# Nanobody substitutions against a YbaB/EbfC family protein

The target is a YbaB/EbfC family DNA-binding protein from Phytomonospora endophytica.

Target sequence: MGQVAGRLARLRITVTSPDGSVRVTLTSRDISLRLRPGYAESHTDRSLGAQIATALSSALTGYSRAAELIRADLADGRPVPQVTDLRADHPRRRLFDAAQDVVVQVYSAEDFVSLEWRGDTDFTVELRPGTVRRLSEEELTGEVNSAVRAAATERRRRINEVHRTALREAVDG

Starting nanobody, numbered sequentially and not by an antibody scheme: QVQLQESGGGLVQAGGSLRLSCAASGSIGDNDFMTWYRQAPGKQREWVATMFNSDFSLYASSVEGRFTLSRDNAKNTVYLQMNSLKPEDTAVYYCNLFSNFRDYWGQGTQVTVSS

A model of the two together, with the target as the first chain:
């Protein structure tokens, strides 16, 4: 187990959406979300969806920056070159660039929530019209978390495919 | 447009302490990340410590146990308490605010640790 993996295993990033209605907790193993009690009184489906997307983006951004800092710190006191500083045809840069083109689109278990995840940290979250009014807090929280976890699973699958394809091309070329 | 002002730098003997301040011109939000970096002459800028809004701070291995971040929301200020200072800590210290996907930088404050 590498030192990077050990420090990352201890990371726990918690962010709150701009208006305080959504709290996202992100660890190396899980992404979960909680809604502030009473959110329905201050939100439409659209406005809550925007809060969720912003919180997810912020959590992933914070985790990514923490991971970069940890990697740079452990590289003998000198920063490891950022992948974006590498030439476009460098193998690591090609993997990074291909991963930025990954787009994941999923729906929650009961189809009340759709989630699109582009690249590293770009999210779009849409709630089906009437969701905030119809679902209890527990039901809506469950729907959002089911979509988030489905997205994480599918993104891992897609990234693994991108990496396998890039490795095959390097061997064949 | 957030402006950051560092203060608290100076000359101190090895083993001594200093507290740096980074005052923001506006509110520091719950999703804002406050980071200290440092740069010694002729060296690359080096990460020192980051305060996340999760009540979690992360420290570079070279300073962990010696430096501590804290925050005063009423003053929109983040502090870096630096204890057991070493000559190797000599640098210009910069604060950075990451807010709404933008980085804001202060002008830096000089810390000099004499042997």
């Amino acid at each position: 187990m590498g030192q990077v993996a050990g420090r990352l295993a201890r990371l726990r990033i918690t962010v709150t959406s701009p208006d305080g209605s959504v709290r996202v907790t992100l660890t190396s193993r899980d992404i979960s979300l909680r809604l502030r009690p009473g959110y329905a009184e201050s939100h439409t489906d659209r406005s809550l969806g925007a809060q969720i997307a912003t919180a997810l983006s912020s959590a992933l951004t914070g985790y990514s920056r923490a991971a970069e800092l940890i990697r740079a710190d452990l590289a003998d006191g000198r920063p490891v070159p950022q992948v974006t500083d590498l030439r476009a045809d460098h193998p690591r840069r090609r993997l990074f660039d291909a991963a930025q083109d990954v787009v994941v689109q999923v729906y929650s278990a009961e189809d009340f929530v759709s989630l699109e995840w582009r690249g590293d940290t770009d999210f779009t979250v849409e709630l089906r019209p009437g969701t905030v009014r119809r679902l209890s807090e527990e039901e809506l929280t469950g729907e959002v978390n089911s979509a988030v976890r489905a997205a994480a699973t599918e993104r891992r699958r897609r990234i693994n495919e991108v990496h396998r394809t890039a490795l095959r091309e390097a061997v064949d070329g | 447009q957030v402006q950051l002002q560092e203060s608290g730098g100076g000359l101190v003997q090895a083993g001594g302490s200093l507290r740096l301040s980074c005052a923001a011109s506006g509110s520091i939000g719950d999703n804002d990340f406050m980071t200290w970096y440092r740069q010694a002459p002729g060296k690359q800028r080096e990460w020192v410590a980051t305060m996340f809004n999760s009540d979690f701070s992360l420290y570079a291995s070279s300073v962990e146990g010696r430096f501590t971040l804290s925050r005063d929301n009423a003053k929109n200020t983040v502090y870096l308490q630096m204890n057991s200072l070493k000559p190797e800590d000599t640098a210009v210290y910069y604060c950075n605010l990451f807010s709404n996907f933008r980085d804001y930088w202060g002008q830096g404050t000089q810390v000099t640790v004499s042997s």

All structures and binding outcomes here come from computation, and none from measurement.

1. Versus the starting sequence, the design with Phe33Arg in CDR1 and Ser54Leu and Phe56His in CDR2 is predicted to bind far worse. In the parent sequence, Phe33 lies against target Gly62, Phe56 covers target Leu11, and Ser54 has no steady partner. The variant cannot be placed reliably, so its contacts are unknown. Trading hydrophobic rings for polar side chains may be the cost, particularly with a positive charge near target Arg65.

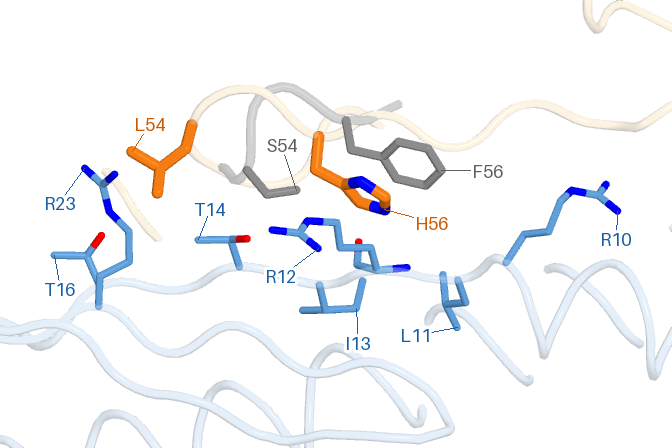
Phe56His and Ser54Leu near target Leu11, Ile13 and Thr14, with old side chains in gray, new ones in orange and target residues in blue. Each close-up shows one of several predicted models, with close polar atoms joined by dashes; the discussion ignores those that don't recur across predictions.

2. Under Asn31His in CDR1 and Phe52Ile and Ser54Arg in CDR2, the predicted affinity moves sharply downward. The parent's Asn31 rests on target Val15 and hydrogen bonds to the backbone of target Thr16, while Phe52 spans target Ile13 on a strand and Ala66 on a helix. No dependable model of the new complex emerges. Histidine may not reproduce the amide's bond, and isoleucine may be too short to bridge strand and helix.

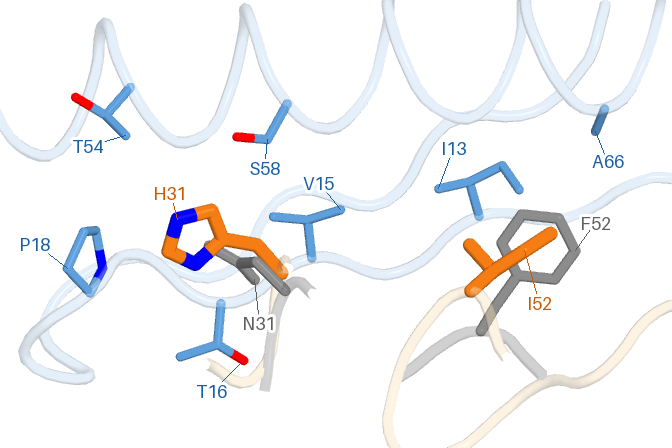
Asn31His and Phe52Ile with target Ile13, Val15, Thr16 and Ala66.

3. Following Phe33Glu and the CDR3 substitution Phe101Tyr, the modelled complex is less stable. Glutamate replaces the ring over target Gly62 with a charge, and tyrosine adds a hydroxyl to a ring that only grazes target Ser57, Ser58 and Thr61. The new binding mode is uncertain, so either change could be responsible.

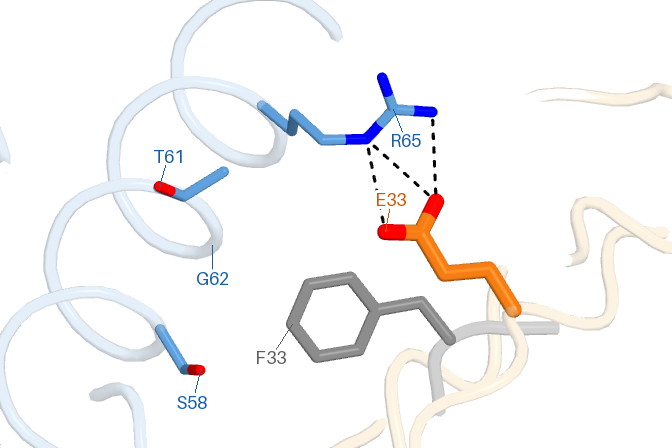
Phe33Glu beside target Thr61, Gly62 and Arg65.

4. Following Ser54Arg and Phe56Val, predicted binding is about unaltered, and the parent sequence stays. Binder position 54 has no lasting contact before or after, and valine loses the packing of Phe56 against target Leu11. That packing therefore looks dispensable here. The tolerance of Arg54 also points to the other substitutions as the trouble in design 2.

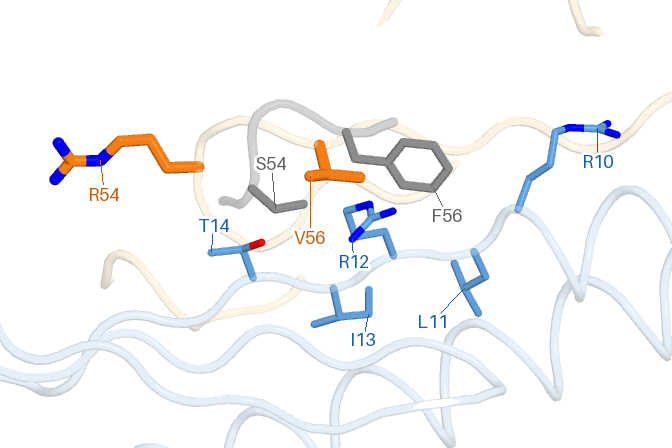
Phe56Val and Ser54Arg alongside target residues Arg10 to Thr14.

5. The CDR2 combination Thr50Ser, Asn53Gly and Phe56Gly is predicted to be an improvement, and it becomes the parent sequence. Binder positions 50 and 53 still only brush target Leu69 and Thr14, respectively, and Gly56 gives up the contact with target Leu11. The unchanged Ser54, however, gains a backbone-to-backbone hydrogen bond with target Thr14. Glycine permits backbone angles that other residues disfavor, which may let the loop settle against the target strand, although no single substitution can be credited.

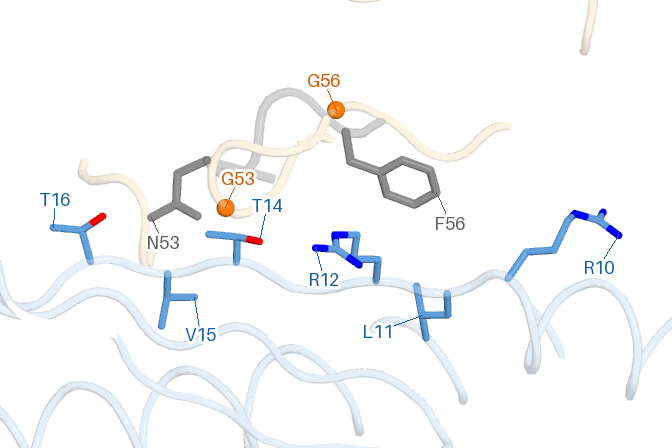
Phe56Gly and Asn53Gly near target Leu11, Thr14 and Thr16.

6. Computationally, the binder carrying Asn31Ser, Phe33Gly and Ser54His compares very unfavorably with the new parent. Ser31 keeps the parent's contact with target Ser58 but loses the bond to the backbone of target Thr16, and Gly33 abandons target Gly62 and Arg65. His54 retains the backbone bond to target Thr14, packs against Thr14 and Thr16, and hydrogen bonds to the latter. Binder Phe52 also picks up target Arg65 and Leu69. These CDR2 gains apparently cannot repay the losses in CDR1.

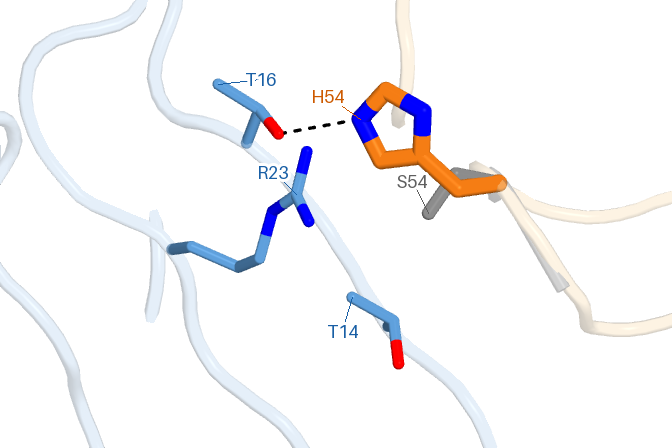
Ser54His with target Thr14, Thr16 and Arg23.

7. Versus the parent sequence, the design with Phe33Tyr and the CDR2 substitutions Asp55Phe and Tyr59Leu is expected to bind far worse. Beforehand, Phe33 lies on target Gly62 and Arg65, Asp55 skims target Thr14, and the backbone of Tyr59 hydrogen bonds to target Arg7. The variant has no trustworthy placement to explain the loss. A backbone bond needs no particular side chain, but leucine could alter how that backbone sits.

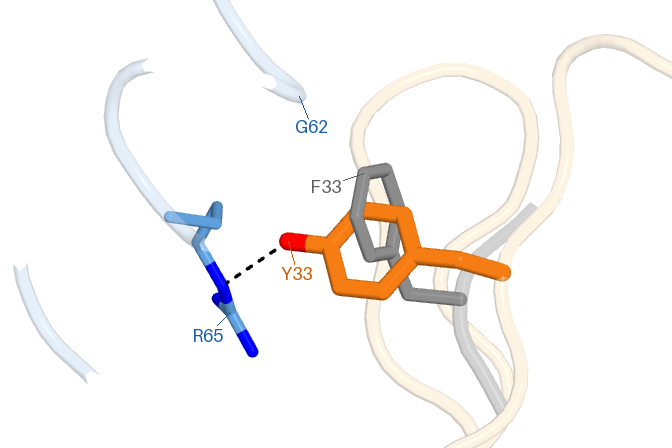
Phe33Tyr next to target Gly62 and Arg65.

8. Under Gly56Phe and Phe101Tyr, the computed affinity moves downward. The restored Phe56 packs against target Leu11, Ile13 and Ala66, where glycine makes no steady contact. Tyr101 stays peripheral, lightly touching target Ser57 as well as Thr61. The backbone bond between binder Ser54 and target Thr14 disappears, and either that loss or the added hydroxyl may outweigh the new packing.

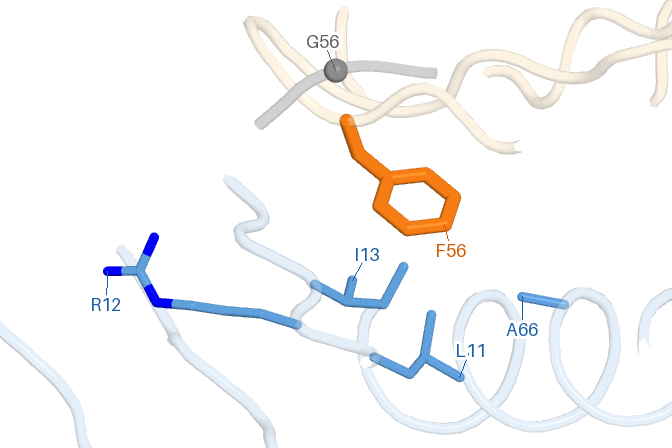
Gly56Phe among target Leu11, Ile13 and Ala66.

9. Following Phe33Tyr, Asp55Glu and Tyr59Trp, the modelled complex is about equally stable, and the parent is kept. Tyr33 stays on target Gly62, exchanges target Arg65 for Val15, and hydrogen bonds to the backbone of target Ser58. The longer Glu55 packs against and bonds to target Thr14, while Trp59 preserves the backbone bond to target Arg7. Binder Asn31 loses its hold on target Thr16 and Ser58, so gains and losses plausibly cancel. Since Tyr33 is tolerated here, Phe55 or Leu59 is the likelier problem in design 7.

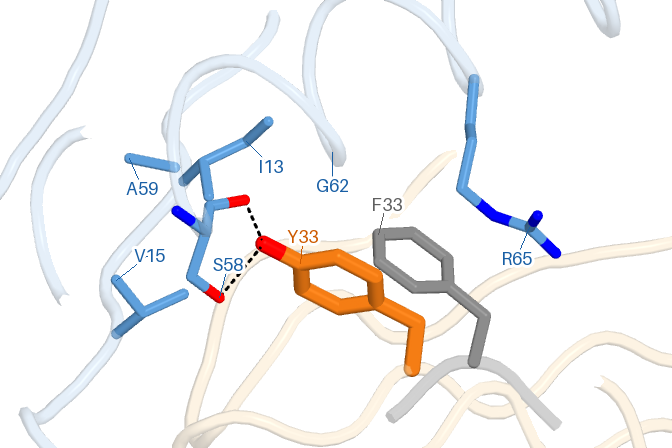
Phe33Tyr with target Val15, Ser58, Gly62 and Arg65.

10. Following Gly53Asn and Phe101Tyr, predicted binding is reduced. Tyr101 now sits more firmly on target Thr61, but Asn53 has no steady contact, and binder Ser54 again loses its backbone bond to target Thr14. This fits a role for Gly53 in shaping the loop. However, Phe101Tyr also appears in designs 3 and 8, both setbacks, and may itself be unfavorable.

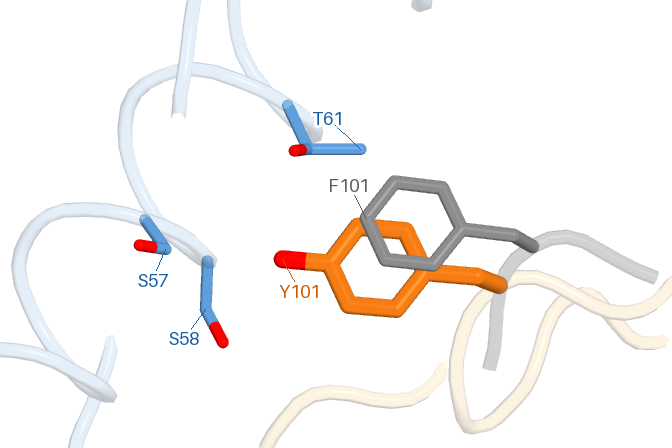
Phe101Tyr beside target Ser57, Ser58 and Thr61.

11. The CDR2 combination Ser50Pro, Asp55Glu and Leu58Arg is predicted to be a large setback. In the parent, Leu58 nestles against target Leu11 and Ala66, while Ser50 and Asp55 have only glancing contacts. The variant's position on the target is unresolved. Glu55 is tolerated in design 9, so suspicion falls on arginine, which brings a charge to a hydrophobic patch, and proline, which may distort the backbone at the base of the loop.

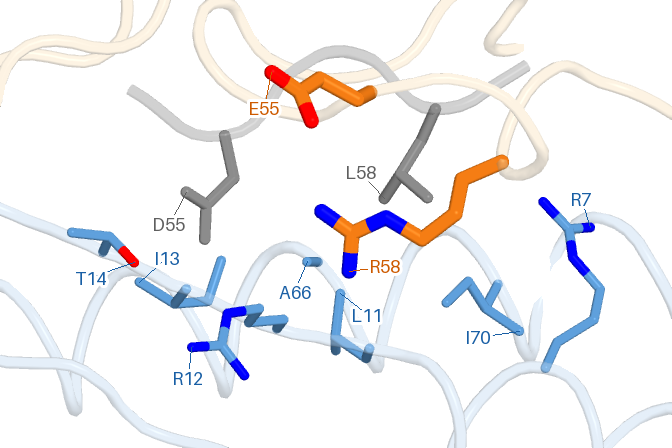
Leu58Arg and Asp55Glu, laid onto the parent's pose, near target Leu11, Thr14, Ala66 and Ile70.

12. Computationally, the binder carrying Phe33His and Gly56Phe compares favorably with the parent sequence and replaces it. His33 hydrogen bonds to target Arg65 in place of the old packing on Gly62 and Arg65, and Phe56 returns to target Leu11. The binder shifts, so that Asn31 moves from target Ser58 to Val15 and Ser54 loses its bond to target Thr14. That bond is evidently not essential. Histidine may suit this site as a flat ring that can also accept a hydrogen bond from arginine, though its effect is not isolated.

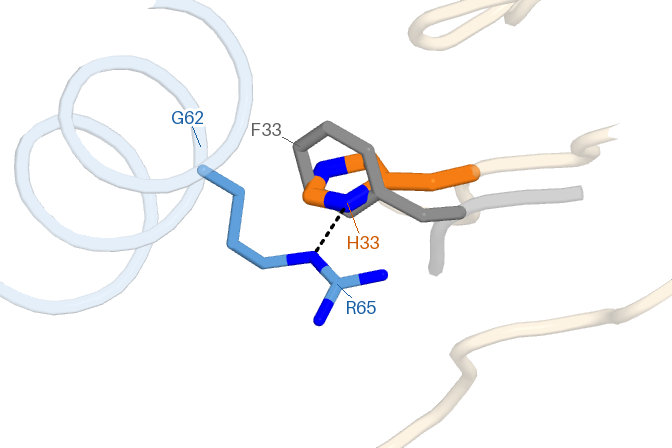
Phe33His with target Gly62 and Arg65.

13. Versus this parent, the design with Ser50Leu and Phe56Tyr is predicted to bind far worse. The parent's Ser50 just reaches target Leu69, and Phe56 leans on target Leu11. Without a reliable model of the variant, the cause is conjectural. Leucine may crowd a site that accepts serine or threonine, or the tyrosine hydroxyl may sit poorly against a nonpolar surface.

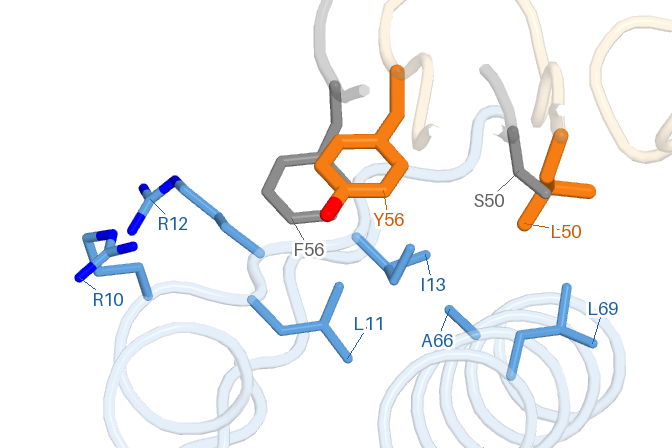
Phe56Tyr and Ser50Leu near target Leu11, Ala66 and Leu69.

14. Under Tyr59Leu and the CDR3 substitution Phe98Val, the expected affinity moves steeply downward. In the parent, Phe98 lies across target Thr61 and Arg65 on the helix, and the Tyr59 backbone bonds to target Arg7. The new contacts cannot be assigned. Valine is probably too small to replace the ring, but Tyr59Leu also accompanies the large loss in design 7.

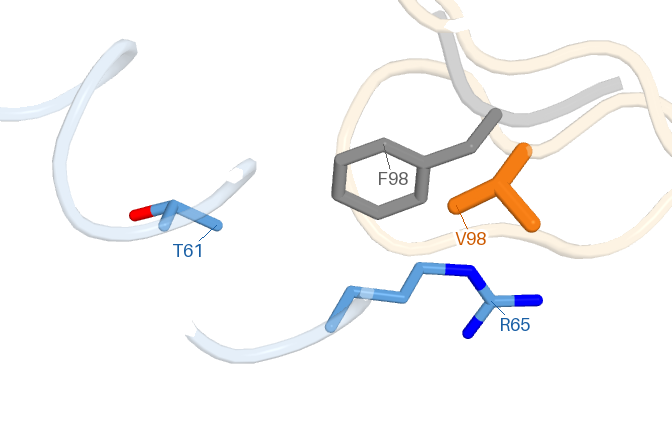
Phe98Val beside target Thr61 and Arg65.

15. Following Phe52Asp and Phe98Leu, the modelled complex is much less stable. The design removes both the ring against target Ile13 and Ala66 and the ring against target Thr61 and Arg65, and no convincing arrangement results. Burying aspartate against nonpolar residues is likely costly, and leucine lacks a flat face to lay along the arginine.

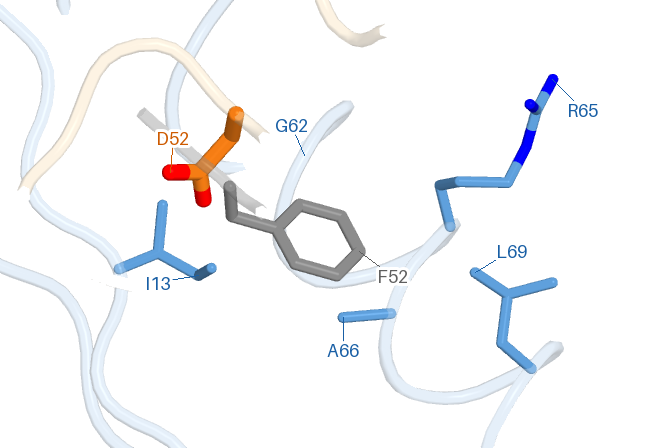
Phe52Asp among target Ile13, Arg65, Ala66 and Leu69.

16. Following Asn96Leu and Phe98Arg in CDR3, predicted binding is greatly reduced. Leu96 loses the faint contact of asparagine with target Arg65, and Arg98 puts a positive charge close to that same residue, where the parent has a packed ring. Binder His33 also loses its bond to target Arg65. Charge repulsion is a plausible cause, though Asn96Leu may contribute.

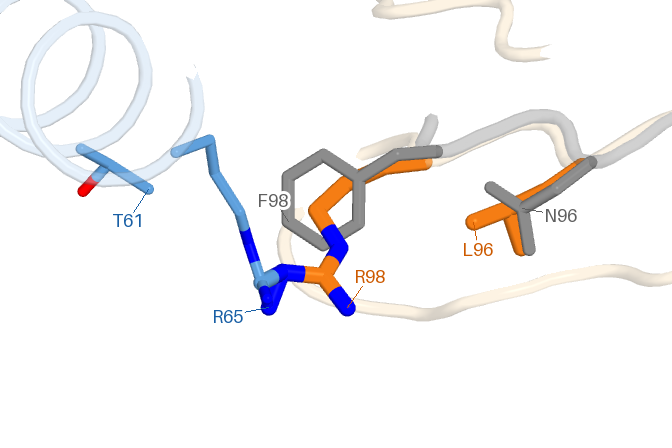
Phe98Arg and Asn96Leu with target Thr61 and Arg65.

The best design overall is design 12, which carries Phe33His, Thr50Ser and Asn53Gly, with position 56 back to phenylalanine. It is predicted to bind far better than the start, and its interface is modelled with moderate confidence.

Final sequence: QVQLQESGGGLVQAGGSLRLSCAASGSIGDNDHMTWYRQAPGKQREWVASMFGSDFSLYASSVEGRFTLSRDNAKNTVYLQMNSLKPEDTAVYYCNLFSNFRDYWGQGTQVTVSS

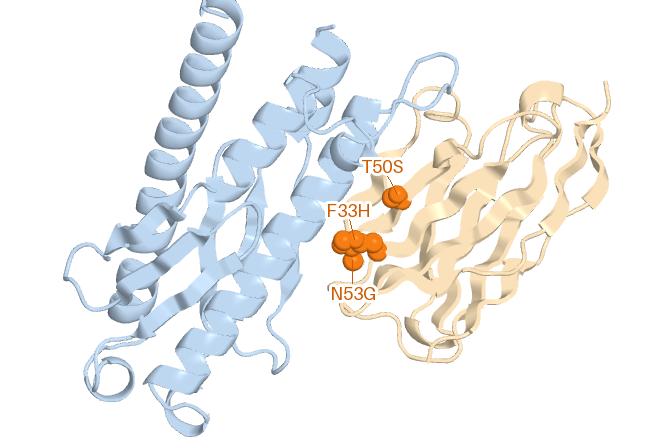
The final complex, with the target in pale blue, the binder in pale orange and side chains that differ from the start as orange spheres.

The predictions favor a binder that meets target Arg65 with uncharged rings, Phe98 for packing and His33 for hydrogen bonding. They favor hydrophobic Phe52 and Leu58 over the patch formed by target Leu11, Ile13, Ala66 and Ile70, while binder Phe56 adds packing but appears replaceable. Small residues at binder positions 50 and 53 accompany the gains, perhaps through loop shape.

The favored interface also keeps Asn31 against target Val15 and the Thr16 backbone, Phe101 on target Thr61, and an aromatic residue at position 59 with its backbone bonded to target Arg7. In the binder's framework, Trp47 meets target Leu69 and Asp73, Ser61 bonds to target Asp73, and Gln44 contacts target Pro79, though no design tests these positions.

The predictions disfavor charges at binder positions 33, 52, 58 and 98, loss of the rings at 33, 52, 59 and 98, replacement of Asn31, leucine or proline at 50, and tyrosine at 101. Each of these cautions is inferred from substitutions made in combination.